# Shaping a nanobody against a Solanum Rx N-terminal domain-containing protein

Our target is an Rx N-terminal domain-containing protein from Solanum, possibly just one domain of it: MASNSGHSDGRMREICLELEDVRHHLRGLELQMRDARSAYNLRDFGILLHRRATYLEREAELEKELKTKFNFFYRRFL

Our starting binder is a nanobody of 113 residues: EVQLVESGGGVVQPGGSLRLSCVASRIPLMYKAMAWYRQTPGNQRDWLATIFSRGRTAYADSVKGRFTVSRDNAKNTVYLQMNSLRPEDTALYYCRDKLDDYWGQGTLVTVSS

This is the structural model for those sequences.
Amino acid sequence: MASNSGHSDGRMREICLELEDVRHHLRGLELQMRDARSAYNLRDFGILLHRRATYLEREAELEKELKTKFNFFYRRFL
Amino acid sequence: EVQLVESGGGVVQPGGSLRLSCVASRIPLMYKAMAWYRQTPGNQRDWLATIFSRGRTAYADSVKGRFTVSRDNAKNTVYLQMNSLRPEDTALYYCRDKLDDYWGQGTLVTVSS
């Protein structure tokens, strides 16, 4: 009963790439939030805060999956 | 209201090809990680392929080399090109916005001799 999700090279690659993607977006959000704050654009700042929280939650989920299912490779992304 | 709509499914002989489309409304896909899944009756949805915002891709081992995921930002559409189809590829195919967890309603692919 080997699970495709437990030891799949494709799934591990997906998790690692998604972590890179999420972290890339988080860096971009930092700059966008700075710009919105400087322009006193409170509506955009609020939207960006919500989006940042969503990405942070996703990052935590991916790190947990990598650690629990692919522990050997988890250390590369800390 | 965000909607993802899959299309392009149908009946095809083994060895044939199909291209599935996933069109989004009310959200731009160009910065999104978008994925394709499939499901047979009584089973969980199986992940197949993902395309990330910067264009990198990942594939499940079962479809790598046969399926290709791509994106057309001008049409706000993600595609799944399926080649060398087999009877076991028969399923309902879904696209998904991985971050916000939106799913389409699915498009049926039947591979039958």

The site is a helical surface, where the target's acidic E14, E18, E20 and D21 surround hydrophobic L17. The nanobody's second binding loop, CDR2, covers much of this patch, reaching from target R13 to H24 and H25. Its framework contributes W47 and D61, while its CDR3 sets K98 against target E14 and E18, and L99 against target T54, Y55 and R58. Numbering runs sequentially along each chain and follows no antibody scheme.

Each trial mutates the best design so far, which we call the incumbent. All the structures and binding outcomes are computational estimates, and none has been measured.

## 1. F52→S/L99→I/D101→G

We begin with F52→S/L99→I/D101→G, and the result is a predicted gain. In CDR2, the phenylalanine lies across target E14, L17, E18 and D21, whereas the small serine meets only L17 and D21. In CDR3, isoleucine narrows the packing to target Y55, and position 101 makes no lasting contact either way.

Elsewhere, backbone hydrogen bonds appear from binder Y31, S53 and K98 to target Y55, D21 and R58 respectively, while binder W47 and D61 lose hydrogen bonds. The loops may be settling closer, but we cannot credit any one mutation here. All three carry forward.

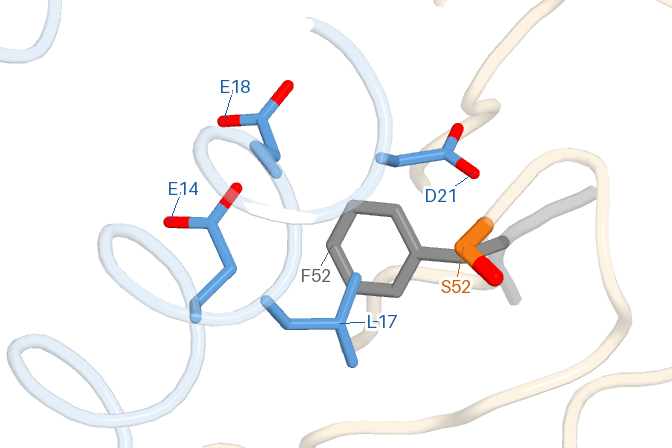
F52→S beside target E14, L17, E18 and D21, with the old side chain gray, the new one orange and target residues blue. Dashes in these pictures mark polar contacts in a single prediction; the discussion ignores those that don't recur across predictions.

## 2. I99→L

Now we reverse one mutation with I99→L, and predicted binding is weaker. Leucine again reaches target T54 and R58 as well as Y55, so touching more residues is no guarantee of improvement. Isoleucine branches nearer the backbone and may suit the shape of CDR3 better, though the contacts don't establish that. We keep I99.

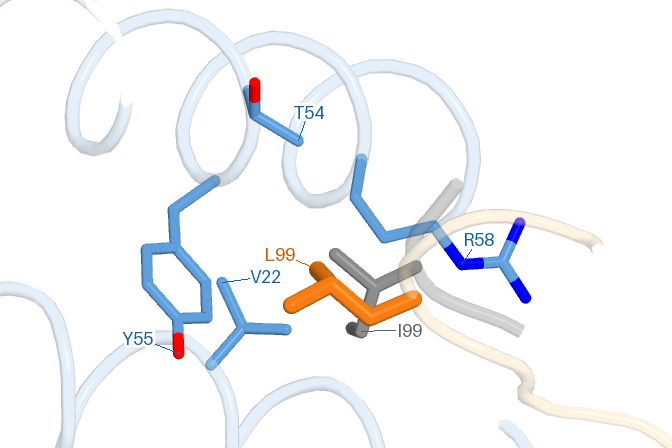
I99→L with target V22, T54, Y55 and R58.

## 3. Y31→D

With Y31→D, in CDR1, the modelled interface improves. The tyrosine rests against target H25. Aspartate gives that up, but forms a salt bridge with target R51 and adds a hydrogen bond to Y55, while preserving the backbone bond to that residue. Binder W47 also recovers its hydrogen bond to target E14. A short carboxylate seems well matched to a corner offering both a positive charge and a hydrogen-bond donor. D31 joins the incumbent.

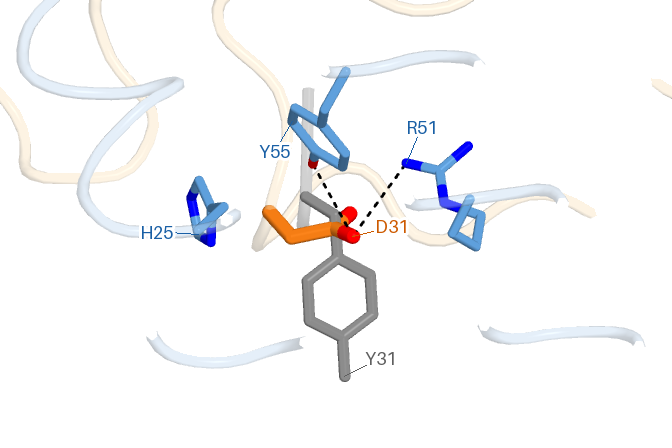
Y31→D near target H25, R51 and Y55.

## 4. S52→R/R54→S/D100→P

Next comes S52→R/R54→S/D100→P, a large predicted loss. In the incumbent, S52 sits against target L17 and D21, R54 leans on target H24, and D100 only grazes target T54. The variant cannot be placed reliably, so we have no new contacts to read. Arginine may fit poorly beside L17, or proline may distort CDR3, but this trial cannot separate the causes.

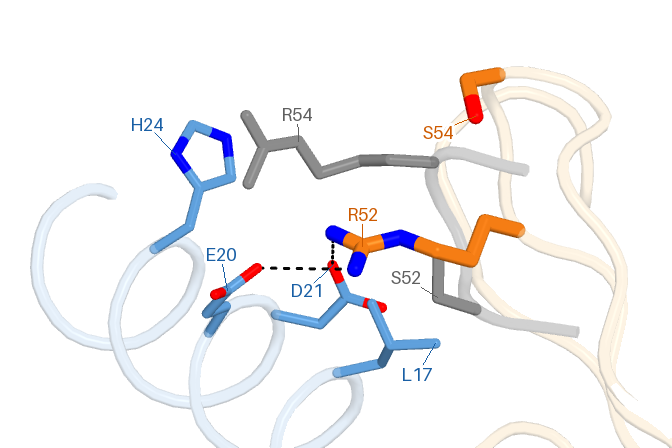
S52→R/R54→S with target L17, E20, D21 and H24.

## 5. S52→H/S53→A/R54→K

The modelled interface deteriorates sharply with S52→H/S53→A/R54→K, a run of neighbours in CDR2. Again no trustworthy arrangement emerges. The incumbent's S53 hydrogen-bonds to target D21 and H25, and alanine has no hydroxyl to offer them. That is a plausible cost, although the new ring at 52 and the lysine at 54 could also contribute.

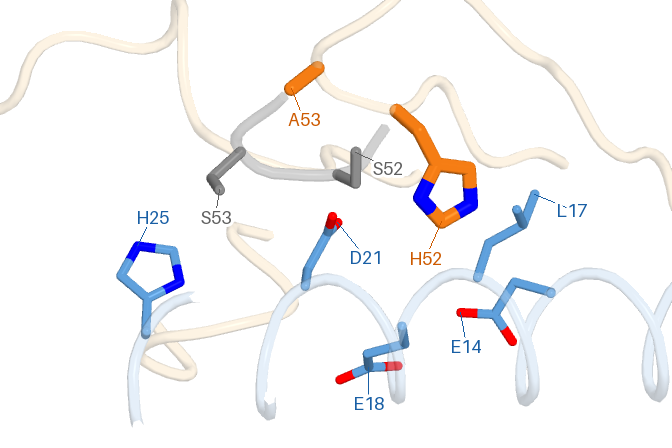
S52→H/S53→A beside target E14, L17, E18, D21 and H25.

## 6. A58→V

A58→V, further along CDR2, makes predicted binding stronger. Alanine already touches target R13 and E14, and valine extends that packing to L17. Around it, binder Y59 gains a backbone hydrogen bond to target R13, and binder D61 and K98 form salt bridges with target R13 and E18 respectively. A little extra hydrophobic bulk probably fills a gap and steadies the neighbours. We carry V58 forward.

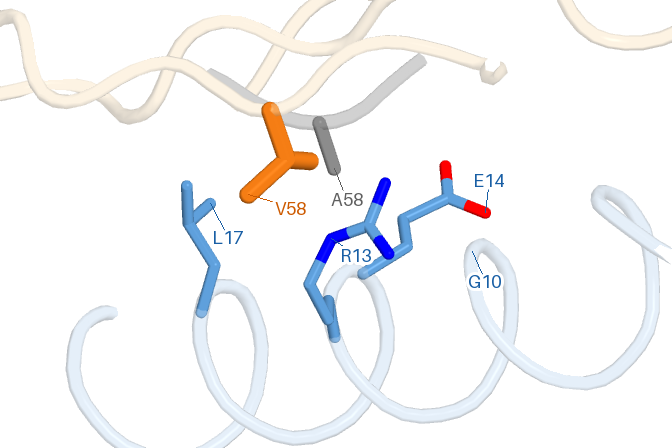
A58→V among target G10, R13, E14 and L17.

## 7. I99→R

Back in CDR3, I99→R produces a large predicted loss. Arginine still lies against target Y55, but the salt bridge between binder D31 and target R51 disappears. With the target's R51 and R58 in this region, another positive charge may be unwelcome. Notice that a mutation in one loop can cost a contact in another.

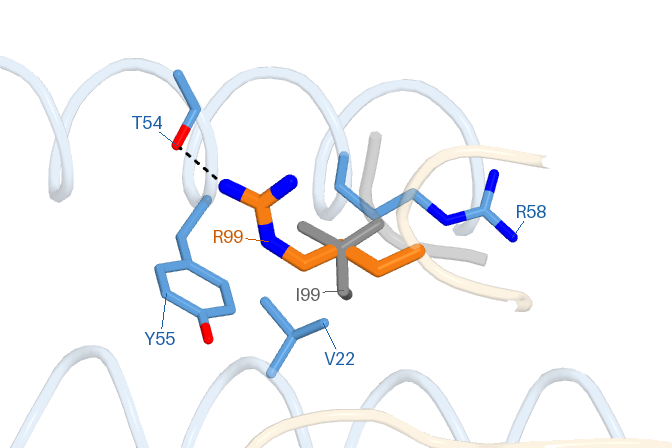
I99→R with target V22, T54, Y55 and R58.

## 8. S52→K

Here we make S52→K alone, and predicted binding is far weaker. Serine's fit against target L17 and D21 gives way to a complex too uncertain to interpret. You might expect lysine to suit such an acidic neighbourhood. Size alone is an incomplete explanation, since the starting design accommodates phenylalanine, so perhaps the difficulty is burying a long, charged side chain against L17.

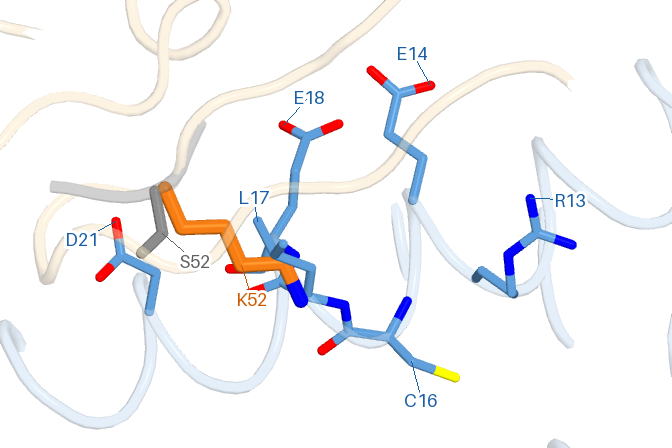
S52→K, with the variant laid onto the earlier design's pose, near target R13, E14, L17, E18 and D21.

## 9. R56→Y

R56→Y leaves predicted binding about the same. This CDR2 arginine forms a salt bridge with target E20, whereas tyrosine merely brushes L17. The bridge therefore looks dispensable, possibly because binder R54 also pairs with E20 in the incumbent. With nothing gained, R56 stays.

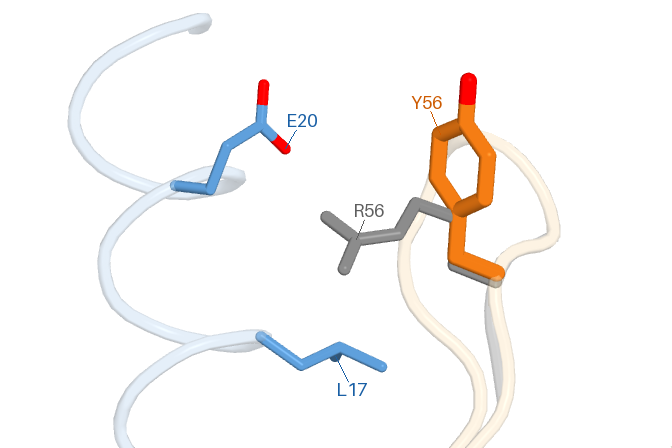
R56→Y beside target L17 and E20.

## 10. S52→N/S53→G/R54→S

A large predicted loss follows S52→N/S53→G/R54→S. Asparagine preserves the packing against target L17 and D21. Glycine keeps the backbone hydrogen bond to D21 but loses the serine's side-chain bonds to D21 and H25. Serine at 54 gives up the salt bridge to target E20 and the contact with H24.

Binder D31 also leaves target R51 and Y55 for a backbone bond to H25. Together, these CDR2 side chains may help position CDR1.

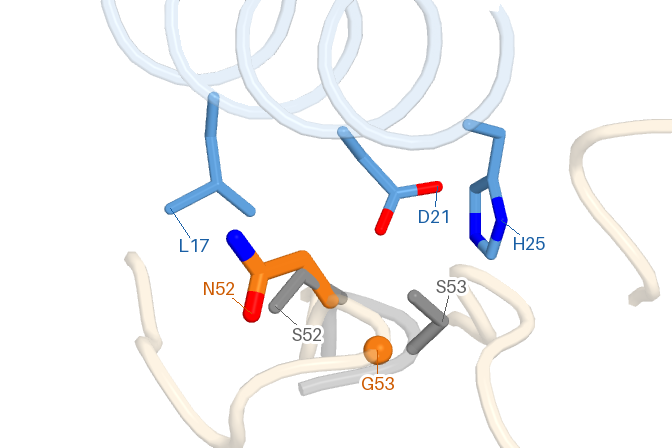
S52→N/S53→G with target L17, D21 and H25.

## 11. D31→T/S53→I/Y59→N

With D31→T/S53→I/Y59→N, the modelled interface deteriorates badly. Uncharged threonine rests on target H25, without aspartate's links to R51 and Y55. Isoleucine keeps the backbone bond to target D21, but presents hydrocarbon where a hydroxyl bonded to D21 and H25, and binder S52 loses its packing on D21. Asparagine retains the backbone bond to target R13. The polar losses at 31 and 53 are the likelier causes, though neither is isolated.

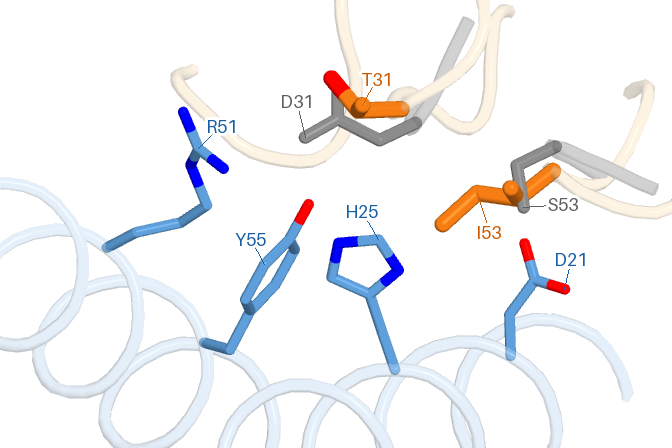
D31→T/S53→I near target D21, H25, R51 and Y55.

## 12. V58→W

Predicted binding becomes much weaker with V58→W. Valine nestles against target R13, E14 and L17, while the tryptophan variant finds no dependable placement. Compare the series: alanine is accommodated, valine does better, and tryptophan does far worse. That suggests a small space which a large ring overfills.

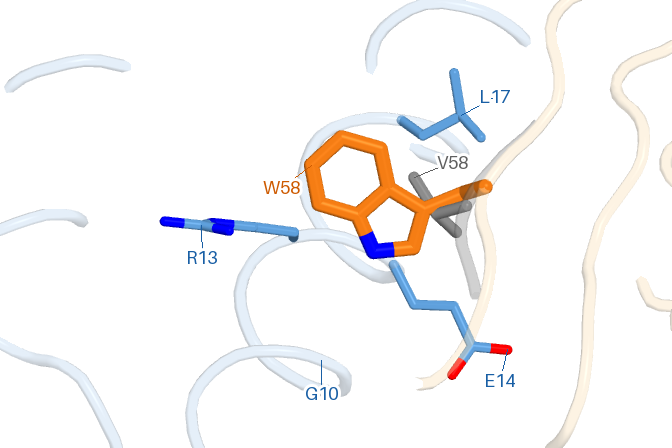
V58→W among target G10, R13, E14 and L17.

## 13. A33→I

In CDR1, A33→I brings no appreciable predicted change. Alanine scarcely reaches target D21, and isoleucine packs against both E18 and D21. Meanwhile, binder D61 loses its salt bridge with target R13. These effects may cancel, or hydrocarbon against acidic residues may simply add little. The incumbent keeps A33.

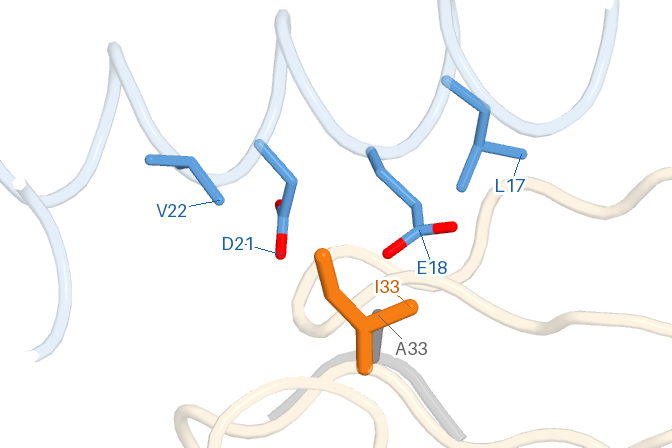
A33→I beside target L17, E18, D21 and V22.

## 14. A35→N/S53→L/R56→S

The combination A35→N/S53→L/R56→S gives a large predicted loss, and the variant's position on the target is unresolved. In CDR1, A35 has only a glancing contact with target E14. The CDR2 mutations remove the hydroxyl serving target D21 and H25 and the charge pairing with E20. Because R56→Y is tolerated, suspicion falls more on position 53 than 56, but crowding at 35 remains possible.

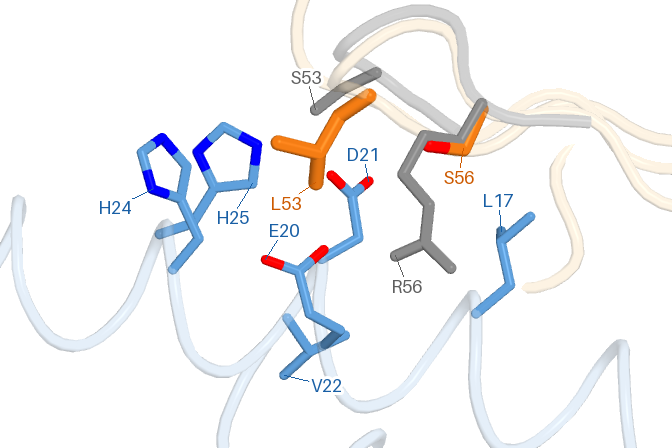
S53→L/R56→S, with the variant laid onto the earlier design's pose, near target L17, E20, D21, H24 and H25.

## 15. T50→K

T50→K makes the modelled interface deteriorate severely. This CDR2 threonine both packs against target E14 and hydrogen-bonds to it; with lysine, no convincing complex is predicted. Binder W47 and K98 already attend to that glutamate, so there may be little room for a long side chain, however complementary its charge.

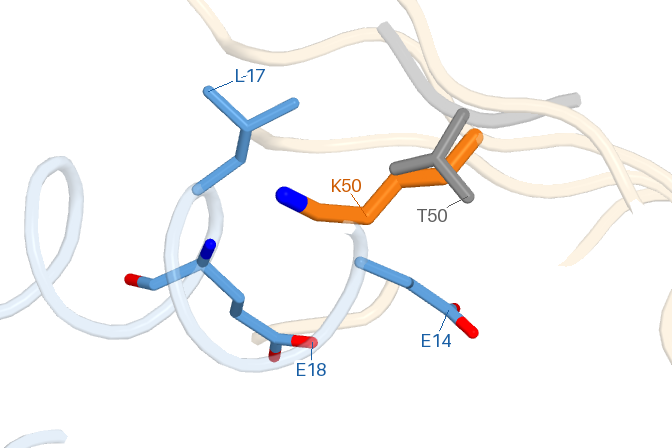
T50→K with target E14, L17 and E18.

## 16. Y59→Q

After Y59→Q, the modelled interface is essentially unchanged. Both residues make the same backbone hydrogen bond from CDR2 to target R13. A contact through the main chain need not depend on the side chain, which probably explains the tolerance. We retain Y59.

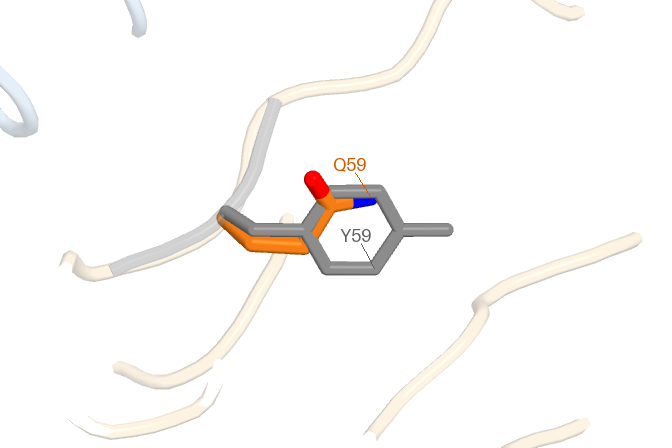
Y59→Q, with no target residue close enough to be drawn.

## 17. K98→P

With K98→P, in CDR3, predicted binding is far weaker. Lysine forms salt bridges with target E14 and E18 and a backbone hydrogen bond to R58. Proline, lacking both the charge and a backbone NH, keeps only the packing on E18.

Elsewhere, binder D31 and W47 lose hydrogen bonds to target Y55 and E14 respectively, and binder S52 slips off target D21. New contacts, from binder D31 to target H25 and binder I99 to target R58, apparently cannot compensate. Nor does removing the positive charge beside R58 rescue the design, so K98 stays.

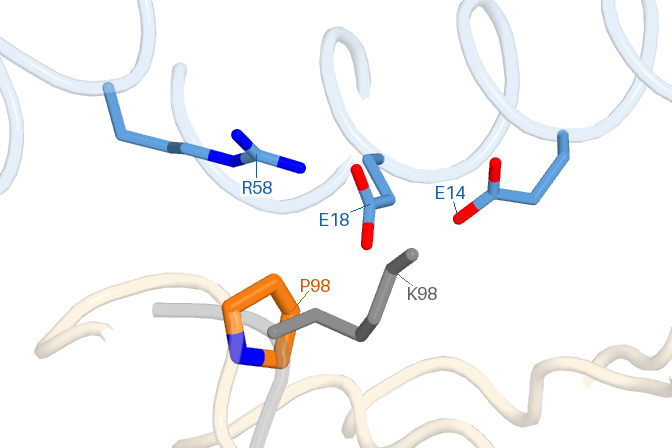
K98→P beside target E14, E18 and R58.

## What this target wants

The best design overall comes from trial 6 and carries Y31→D/F52→S/A58→V/L99→I/D101→G. Its interface is confidently modelled, and its predicted binding is far stronger than that of the starting nanobody.

Here is its sequence: EVQLVESGGGVVQPGGSLRLSCVASRIPLMDKAMAWYRQTPGNQRDWLATISSRGRTVYADSVKGRFTVSRDNAKNTVYLQMNSLRPEDTALYYCRDKIDGYWGQGTLVTVSS

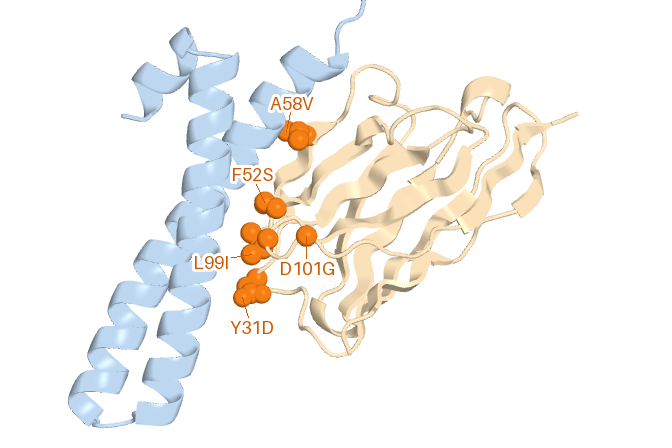
The whole final complex, with the target pale blue, the binder pale orange and side chains that differ from the start as orange spheres.

The predictions favor precisely placed polar partners. Binder D31 supplies a carboxylate for target R51 and Y55, binder S53 a hydroxyl for target D21 and H25, and binder K98 a positive charge for target E14 and E18. The binder's W47 and T50 also engage E14, while its R54 and D61 pair with target E20 and R13. The case for S53 is less direct than for D31 or K98, because it changes only alongside other residues.

For packing, the predictions favor compact side chains: valine at binder position 58 beside target L17, and isoleucine at 99 against target Y55. Serine suits position 52, although its advantage over phenylalanine is never isolated. Binder positions 33, 56 and 59 each accept a substitution with little predicted effect.

What they disfavor is lysine at 50 or 52, arginine at 99, a large ring at 58, proline at 98, and combinations that strip the hydroxyl from 53. The centre of this site is acidic, but positive charge is expected to help only where the side chain has the room and the geometry to reach a partner.